# Single edits to a nanobody against a Pricia tail protein

The target is a tail protein from Pricia sp., or possibly one domain of it: MSALRENAITLLESAVVDLQNADPKTTVFTVPTGKTMVVTHVVIRSPSGSLAGGTDFDIGSGANADTWRQTISLTSMTAVTDYMVIPSIAATPVKYTLEAAAAAFGIKPITGATADVTATMDVFGYLF

The starting binder is a nanobody (VHH): QVQLVESGGGLVQAGGSLRLSCAASGFTVSNYDTYWYRQAPGKEREWVAAIEPLGGSPEYADSVKGRFTISRDNAKNTVYLQMNSLKPEDTAVYYCYVVLYQKYWGQGTQVTVSA

Co-folded model of the target and the binder:
């Protein structure tokens, strides 16, 4: 906990994402040429309505957005003032792979919200 | 003002080809995912193809893999859908779609494939 002054985690990008139905991935951040990304956590905030029914989302790069976290439920975000912080780790240690240059990091609904809703997704981490 | 304008639809015989265009204005199309959807009469709108920002990989629905190709011309700020080996089941209104600060849909272009 409590990182000191070096290698501070930053907000890399924020974007509006489509969280309805099992749609193709919405990309939030594409890793710049010559860089590699560590994602530390994601924040989902400012939903346009209730995310009820959204029981399965994958987060990451590639067509299936599954390189970082899988099977995230957002269904409890029923008010526009709700937010959720999604850390990189689960209850047991999990190995992740670095995101290479040109990786398009985003979110894909597998079982998305029943309503026609969006939210803002913030990607936190660092580039090296 | 964000706009998406589809064109290139029409009537074609089965086995033929069409190229659809989605001209974008008010934003740089290469910075966002762009999708093609279609809707046949009496059916729900269904996803067809997607292209990622900035040279990312295209993706396709199983029903069109190997027959359709999505591409982008950054100089024209336009996304294309090349449709080959068309079948009557491909008959639909085709829409392009993006998410910026909200969801944006084009007006659609009709594709009709006759037997």
């Amino acid at each position: 906990m409590s990182a000191l002054r070096e290698n501070a985690i930053t907000l890399l990008e924020s974007a509006v994402v489509d969280l309805q139905n099992a749609d193709p991935k919405t990309t939030v951040f594409t890793v710049p040429t010559g860089k590699t990304m560590v994602v530390t956590h994601v924040v989902i905030r400012s939903p346009s309505g209730s995310l009820a029914g959204g029981t399965d989302f994958d987060i990451g790069s590639g067509a299936n957005a599954d390189t970082w976290r899988q099977t995230i439920s957002l269904t409890s975000m029923t008010a526009v003032t709700d937010y959720m912080v999604i850390p990189s780790i689960a209850a047991t240690p999990v190995k992740y792979t670095l995101e290479a240059a040109a990786a398009a990091f985003g979110i894909k609904p597998i079982t998305g919200a029943t309503a026609d809703v969006t939210a803002t997704m913030d990607v936190f981490g660092y580039l090296f | 003002q964000v706009q998406l304008v589809e064109s290139g639809g029409g009537l074609v015989q089965a086995g033929g080809s069409l190229r659809l265009s989605c001209a974008a204005s008010g934003f740089t199309v290469s910075n966002y995912d762009t999708y093609w959807y279609r809707q046949a009469p009496g059916k729900e709108r269904e996803w067809v193809a997607a292209i990622e920002p900035l040279g990312g990989s295209p993706e396709y629905a199983d029903s069109v893999k190997g027959r359709f190709t999505i591409s982008r011309d950054n100089a024209k700020n336009t996304v294309y859908l090349q449709m080959n080996s068309l079948k009557p089941e491909d008959t639909a209104v085709y829409y392009c779609y993006v998410v910026l600060y909200q969801k944006y849909w084009g007006q659609g272009t009709q594709v009709t494939v006759s037997a």

Residues are numbered sequentially along each chain, not by an antibody scheme. All structures and binding outcomes here are computational predictions, and none comes from an assay.

The site spans several strands and loops of the target. Its Pro24, Lys25 and Thr27 face the binder's CDR1, CDR2 and nearby framework, while its Val16, Asp18 and Asp116 face CDR3. Each mutant carries one edit to the incumbent, the best design so far, and is compared with it.

## 1. Tyr101 to Lys

The predicted grip of the Tyr101 to Lys mutant on the target loosens. Both side chains at this CDR3 position only graze the target's Val16, so the contacts do not explain the loss. The edit is dropped.

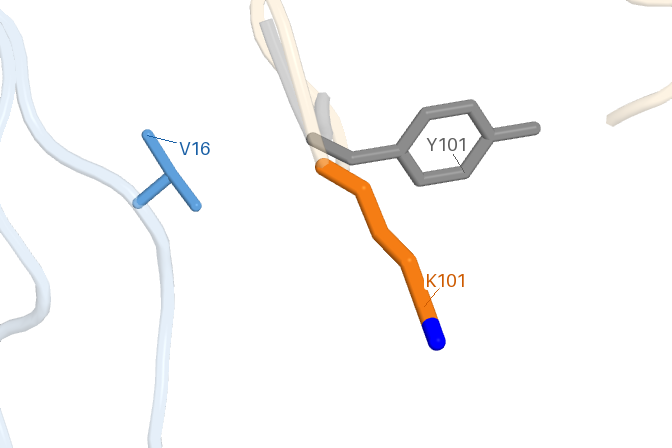
Tyr101 to Lys beside the target's Val16, with the old side chain gray, the new one orange and target residues blue. In every panel, a dashed line is a polar contact in that particular model; only those that persist from model to model count as bonds in the text.

## 2. Glu52 to Gly

The Glu52 to Gly form of the binder is predicted to grip the target far less tightly. In CDR2, Glu52 forms a salt bridge with the target's Lys25 and lies against both Lys25 and Ala104. With glycine, no reliable bound arrangement emerges, plausibly because both the charge and the packing surface are gone. Glu52 stays.

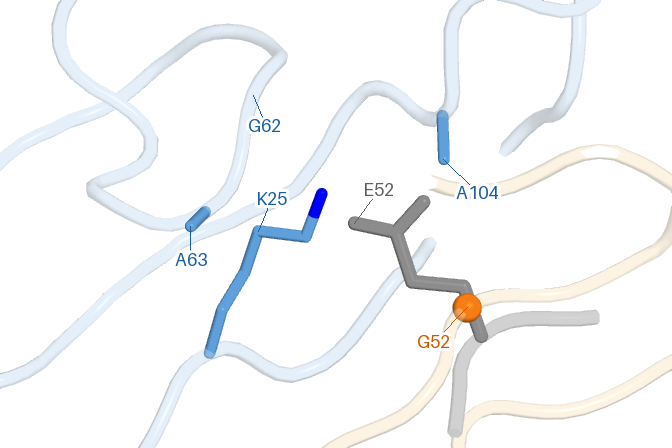
Glu52 to Gly, with the target's Lys25, Gly62, Ala63 and Ala104.

## 3. Glu59 to Asp

In terms of predicted binding, Glu59 to Asp leaves the binder on par with the incumbent. Glu59 of CDR2 rests on the target's Ala63, which the shorter aspartate only brushes. Close packing here seems to matter little, and the incumbent stands.

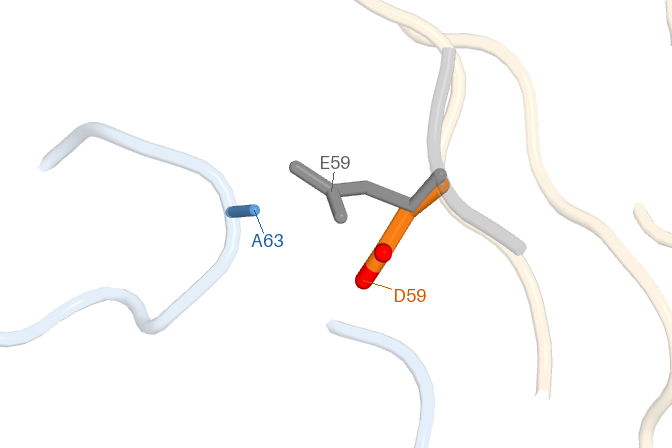
Glu59 to Asp near the target's Ala63.

## 4. Tyr35 to Gly

Binding-wise, the Tyr35 to Gly mutant is severely impaired in the prediction. Tyr35 of CDR1 packs against the target's Pro24 and hydrogen-bonds to the backbone of its Lys25. Glycine can supply neither side-chain interaction, which may be why the complex becomes uncertain. The tyrosine is retained.

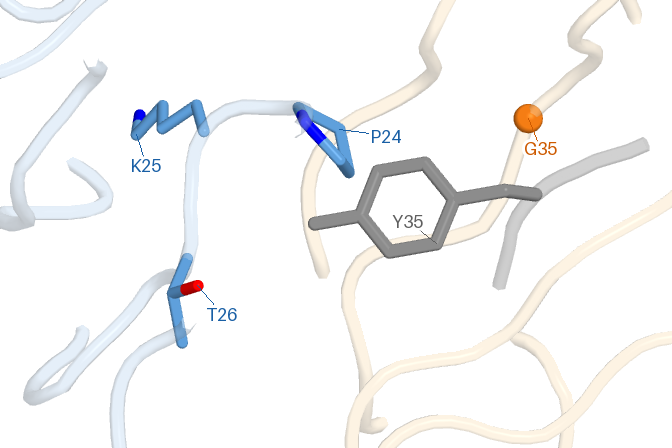
Tyr35 to Gly, with the target's Pro24, Lys25 and Thr26.

## 5. Ala50 to Met

The computed consequence of Ala50 to Met is weakened binding. Both residues at this CDR2 position touch the target's Pro24, so the extra bulk finds no new partner. Methionine may crowd a space already bordered by the binder's Tyr35 and Trp47. Alanine stays.

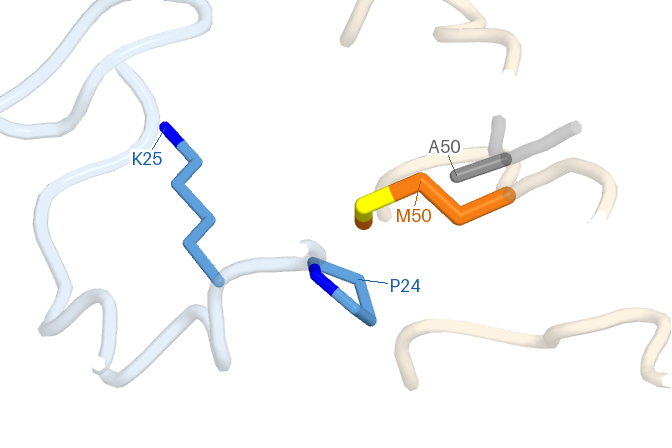
Ala50 to Met beside the target's Pro24 and Lys25.

## 6. Pro53 to Ser

The modelled grip of the Pro53 to Ser mutant loosens sharply. Pro53 of CDR2 sits against the target's Thr27, whereas the serine mutant cannot be placed on the target with confidence. Proline offers a nonpolar ring and restricts the backbone, and losing either could be responsible. The edit is discarded.

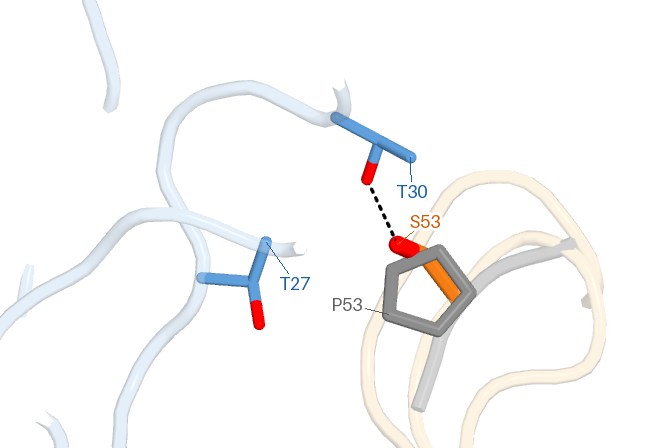
Pro53 to Ser, with the target's Thr27 and Thr30.

## 7. Glu52 to Met

The Glu52 to Met form is expected to grip the target much less tightly. Methionine has roughly the reach of glutamate but cannot form its salt bridge with the target's Lys25, and again no dependable complex results. Taken with the glycine mutant, this suggests that filling the space is not enough. The incumbent is unchanged.

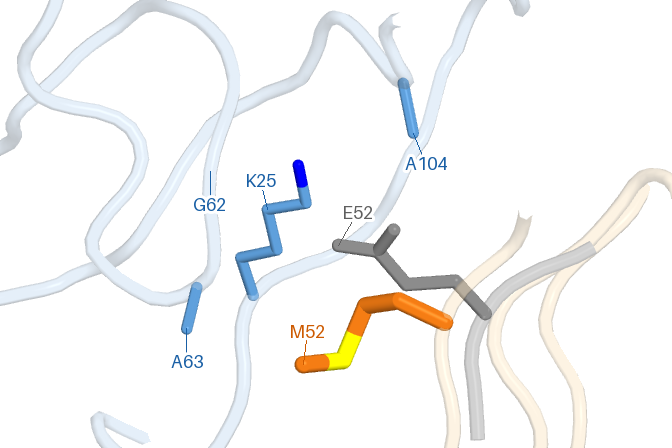
Glu52 to Met, with the target's Lys25, Gly62, Ala63 and Ala104.

## 8. Tyr97 to Arg

In terms of binding the target, Tyr97 to Arg is predicted to make the binder superior to the incumbent. Tyr97 of CDR3 hydrogen-bonds to the target's Asp18, while arginine forms salt bridges with both Asp18 and Asp23. The binder's Lys103 also gains a salt bridge with Asp23 and a hydrogen bond to the target's Gln20. A long, positive side chain appears to suit this acidic patch, and the mutant becomes the incumbent.

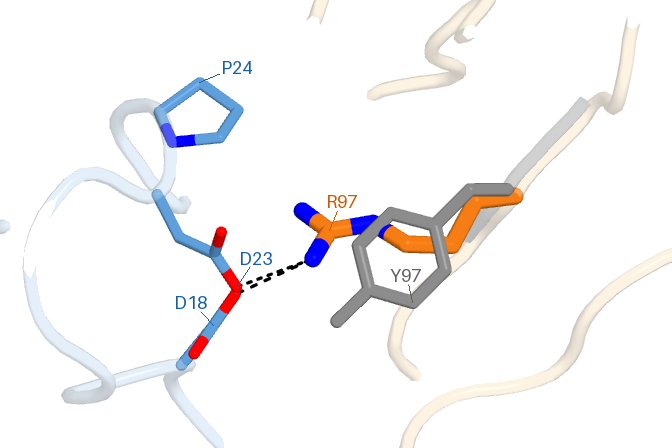
Tyr97 to Arg, with the target's Asp18, Asp23 and Pro24.

## 9. Pro53 to Ser, with Arg97 present

Predicted binding is greatly impaired when Pro53 to Ser is made in the new incumbent. The proline's packing against the target's Thr27 again gives way to an uncertain complex. The added salt bridges in CDR3 apparently cannot compensate, and Pro53 remains.

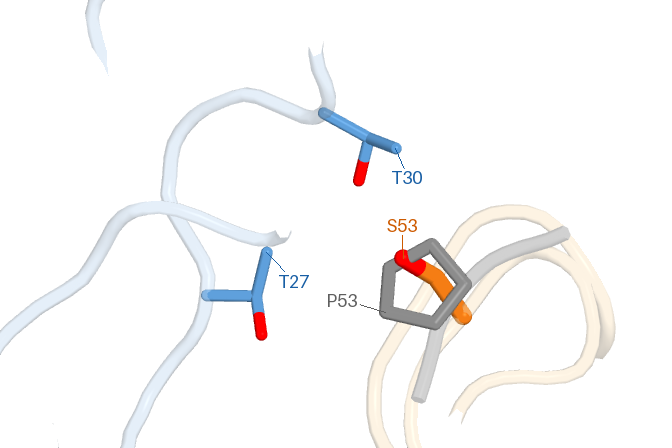
Pro53 to Ser near the target's Thr27 and Thr30.

## 10. Asp33 to Gln

The predicted consequence of Asp33 to Gln is much weaker binding. Asp33 of CDR1 fits against the target's Thr27 and hydrogen-bonds to both its side chain and its backbone. The glutamine mutant has no trustworthy placement. Although glutamine can hydrogen-bond, it is longer and uncharged, and probably cannot reproduce this close fit. Asp33 is kept.

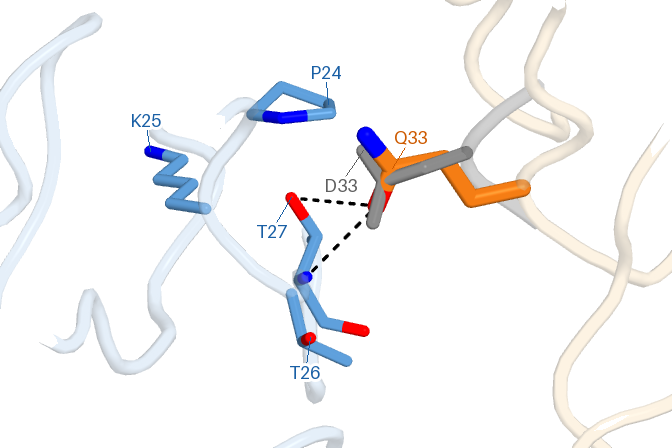
Asp33 to Gln, with the target's Pro24, Lys25, Thr26 and Thr27.

## 11. Glu52 to Asp

The computed grip of the Glu52 to Asp mutant loosens greatly. Aspartate keeps the negative charge but loses the salt bridge with the target's Lys25 and the contact with Ala104, and merely skims Thr27. The binder's Leu54 now settles against the target's Thr30 and Ala102, without making up the loss. Together, the three replacements suggest that position 52 needs both charge and reach, so glutamate stays.

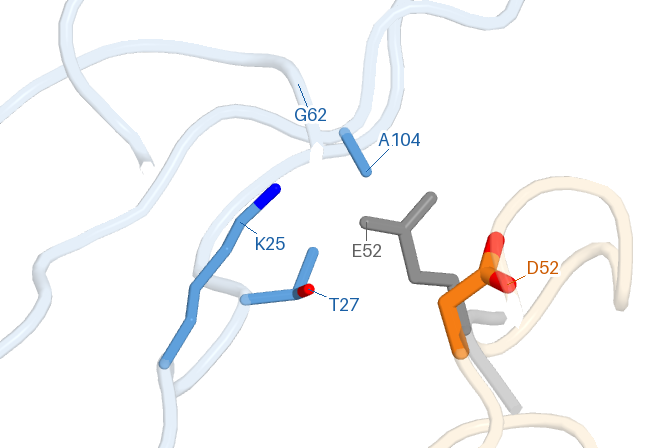
Glu52 to Asp, with the target's Lys25, Thr27, Gly62 and Ala104.

## 12. Leu54 to Asn

The Leu54 to Asn form grips the target less tightly in the model. Leu54 of CDR2 makes only glancing contact with the target's Thr30, and asparagine is similarly marginal at Thr30 and Ala102. These contacts explain little, though a polar amide may be less suitable here than a nonpolar side chain. Leucine is retained.

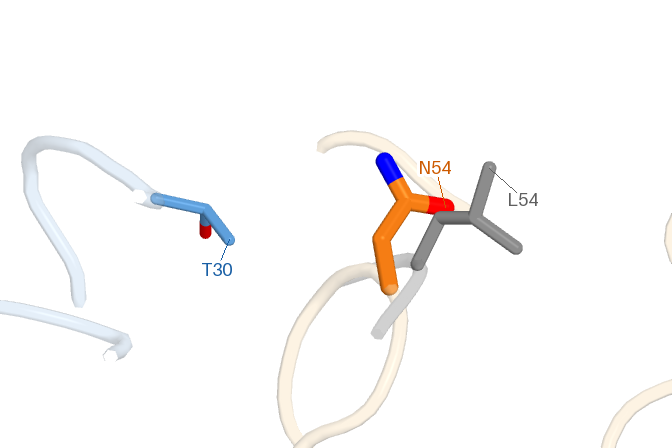
Leu54 to Asn beside the target's Thr30.

## 13. Thr34 to Met

Thr34 to Met presumably makes the binder superior to the incumbent in predicted binding. Neither residue at this CDR1 position keeps in contact with the target, so the interface offers no direct explanation. Methionine might support the binder's flanking Asp33 and Tyr35 through internal packing. The edit is carried forward alongside Arg97.

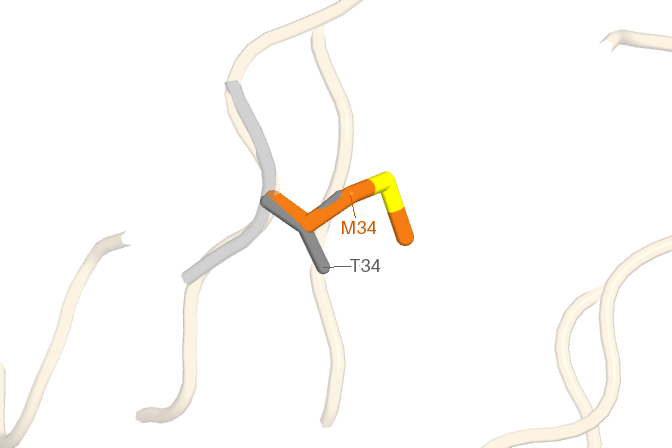
Thr34 to Met, with no target residue close enough to be drawn.

## 14. Gly55 to Tyr

Binding-wise, the Gly55 to Tyr mutant is predicted to be improved. Gly55 of CDR2 has no lasting contact with the target. Tyrosine lies against the target's Thr30 and Ala102 and hydrogen-bonds to the backbone and side chain of its Thr33, while the binder's Leu54 now packs against Thr30. A ring tipped with a hydroxyl seems well matched to this partly nonpolar, partly polar surface. This mutant, which also carries Met34 and Arg97, becomes the incumbent.

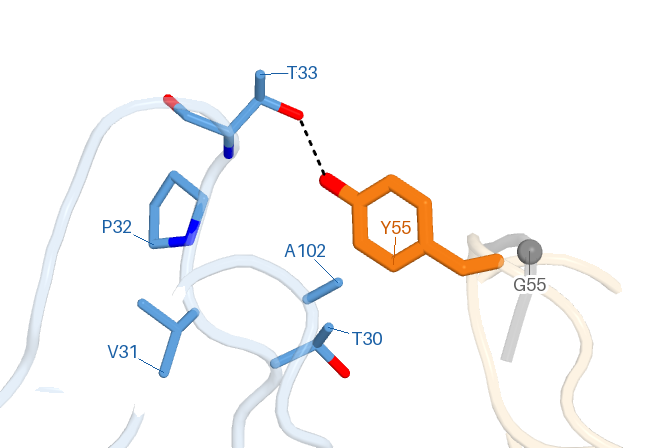
Gly55 to Tyr, with the target's Thr30, Val31, Pro32, Thr33 and Ala102.

## 15. Ser30 to Arg

The modelled consequence of Ser30 to Arg is preserved binding. Neither side chain at this CDR1 position engages the target steadily, so the added charge has no evident partner. The binder's Tyr55 loses its hydrogen bond to the backbone of the target's Thr33, at no clear cost. The edit is not adopted.

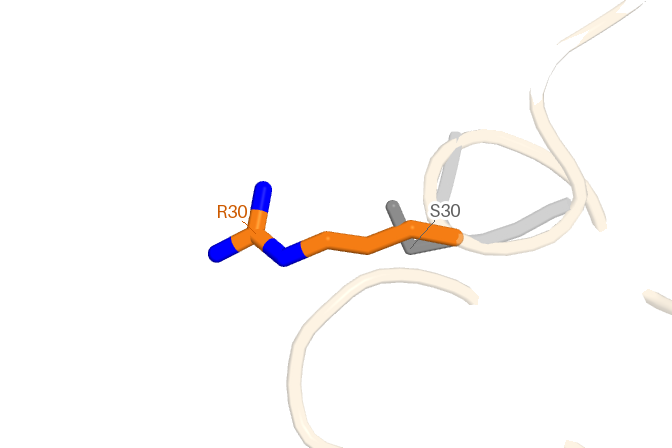
Ser30 to Arg, with no target residue near enough to be shown.

## 16. Leu54 to Pro

The predicted grip of the Leu54 to Pro mutant neither tightens nor loosens. Proline rests on the target's Thr30 as leucine does, and the backbone of the binder's Pro53 gains a hydrogen bond to Thr30. The result fits a preference for nonpolar residues at position 54, although asparagine was tested before Met34 and Tyr55 were present. The incumbent stands.

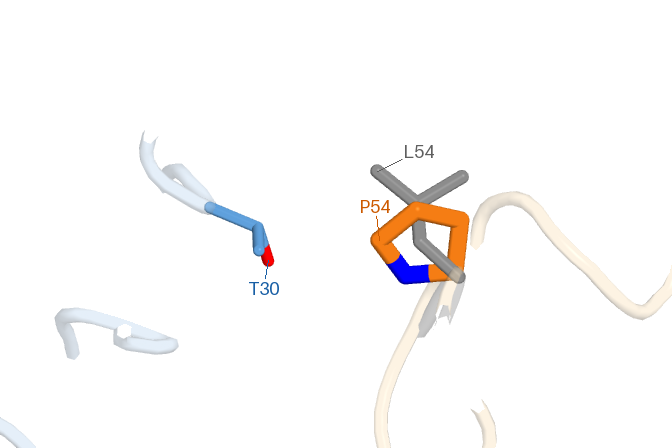
Leu54 to Pro beside the target's Thr30.

## The best design

The best design combines Tyr97 to Arg, Thr34 to Met and Gly55 to Tyr. It is predicted to bind far better than the starting nanobody, with a confidently modelled interface.

Its sequence is: QVQLVESGGGLVQAGGSLRLSCAASGFTVSNYDMYWYRQAPGKEREWVAAIEPLYGSPEYADSVKGRFTISRDNAKNTVYLQMNSLKPEDTAVYYCRVVLYQKYWGQGTQVTVSA

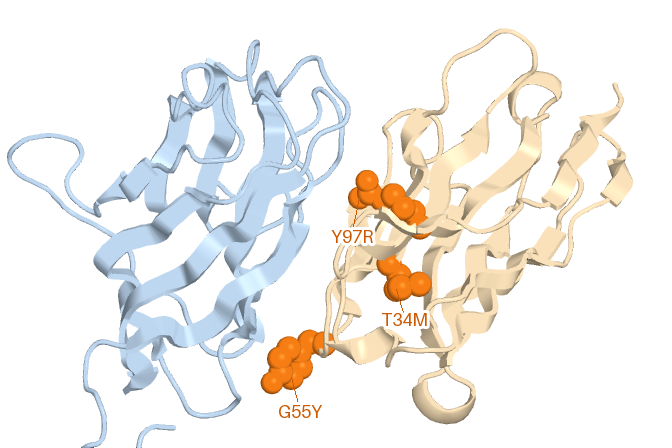
The final complex, with the target pale blue, the binder pale orange and the side chains that differ from the start as orange spheres.

## What the target wants from a binder

The predictions favor keeping a closely fitted core around the target's Pro24, Lys25 and Thr27. The binder's Asp33 and Tyr35 supply hydrogen bonds and packing, Pro53 a rigid nonpolar contact, and Glu52 a negative charge with enough reach for Lys25. Framework residues Tyr37 and Trp47 also flank the target's Pro24, but are not tested.

Beyond this core, they favor long, positive side chains, the binder's Arg97 and Lys103, facing the acidic patch formed by the target's Asp18, Asp23 and Asp116. They also favor tyrosine at binder position 55 to reach the target's Thr30, Thr33 and Ala102, leucine or proline at 54, and methionine at 34, which probably acts indirectly.

Binder positions 30 and 59 tolerate the edits tried without predicted gain. The predictions argue against shortening or neutralizing Glu52, replacing Asp33, Tyr35 or Pro53, enlarging Ala50, or placing asparagine at 54 or lysine at 101.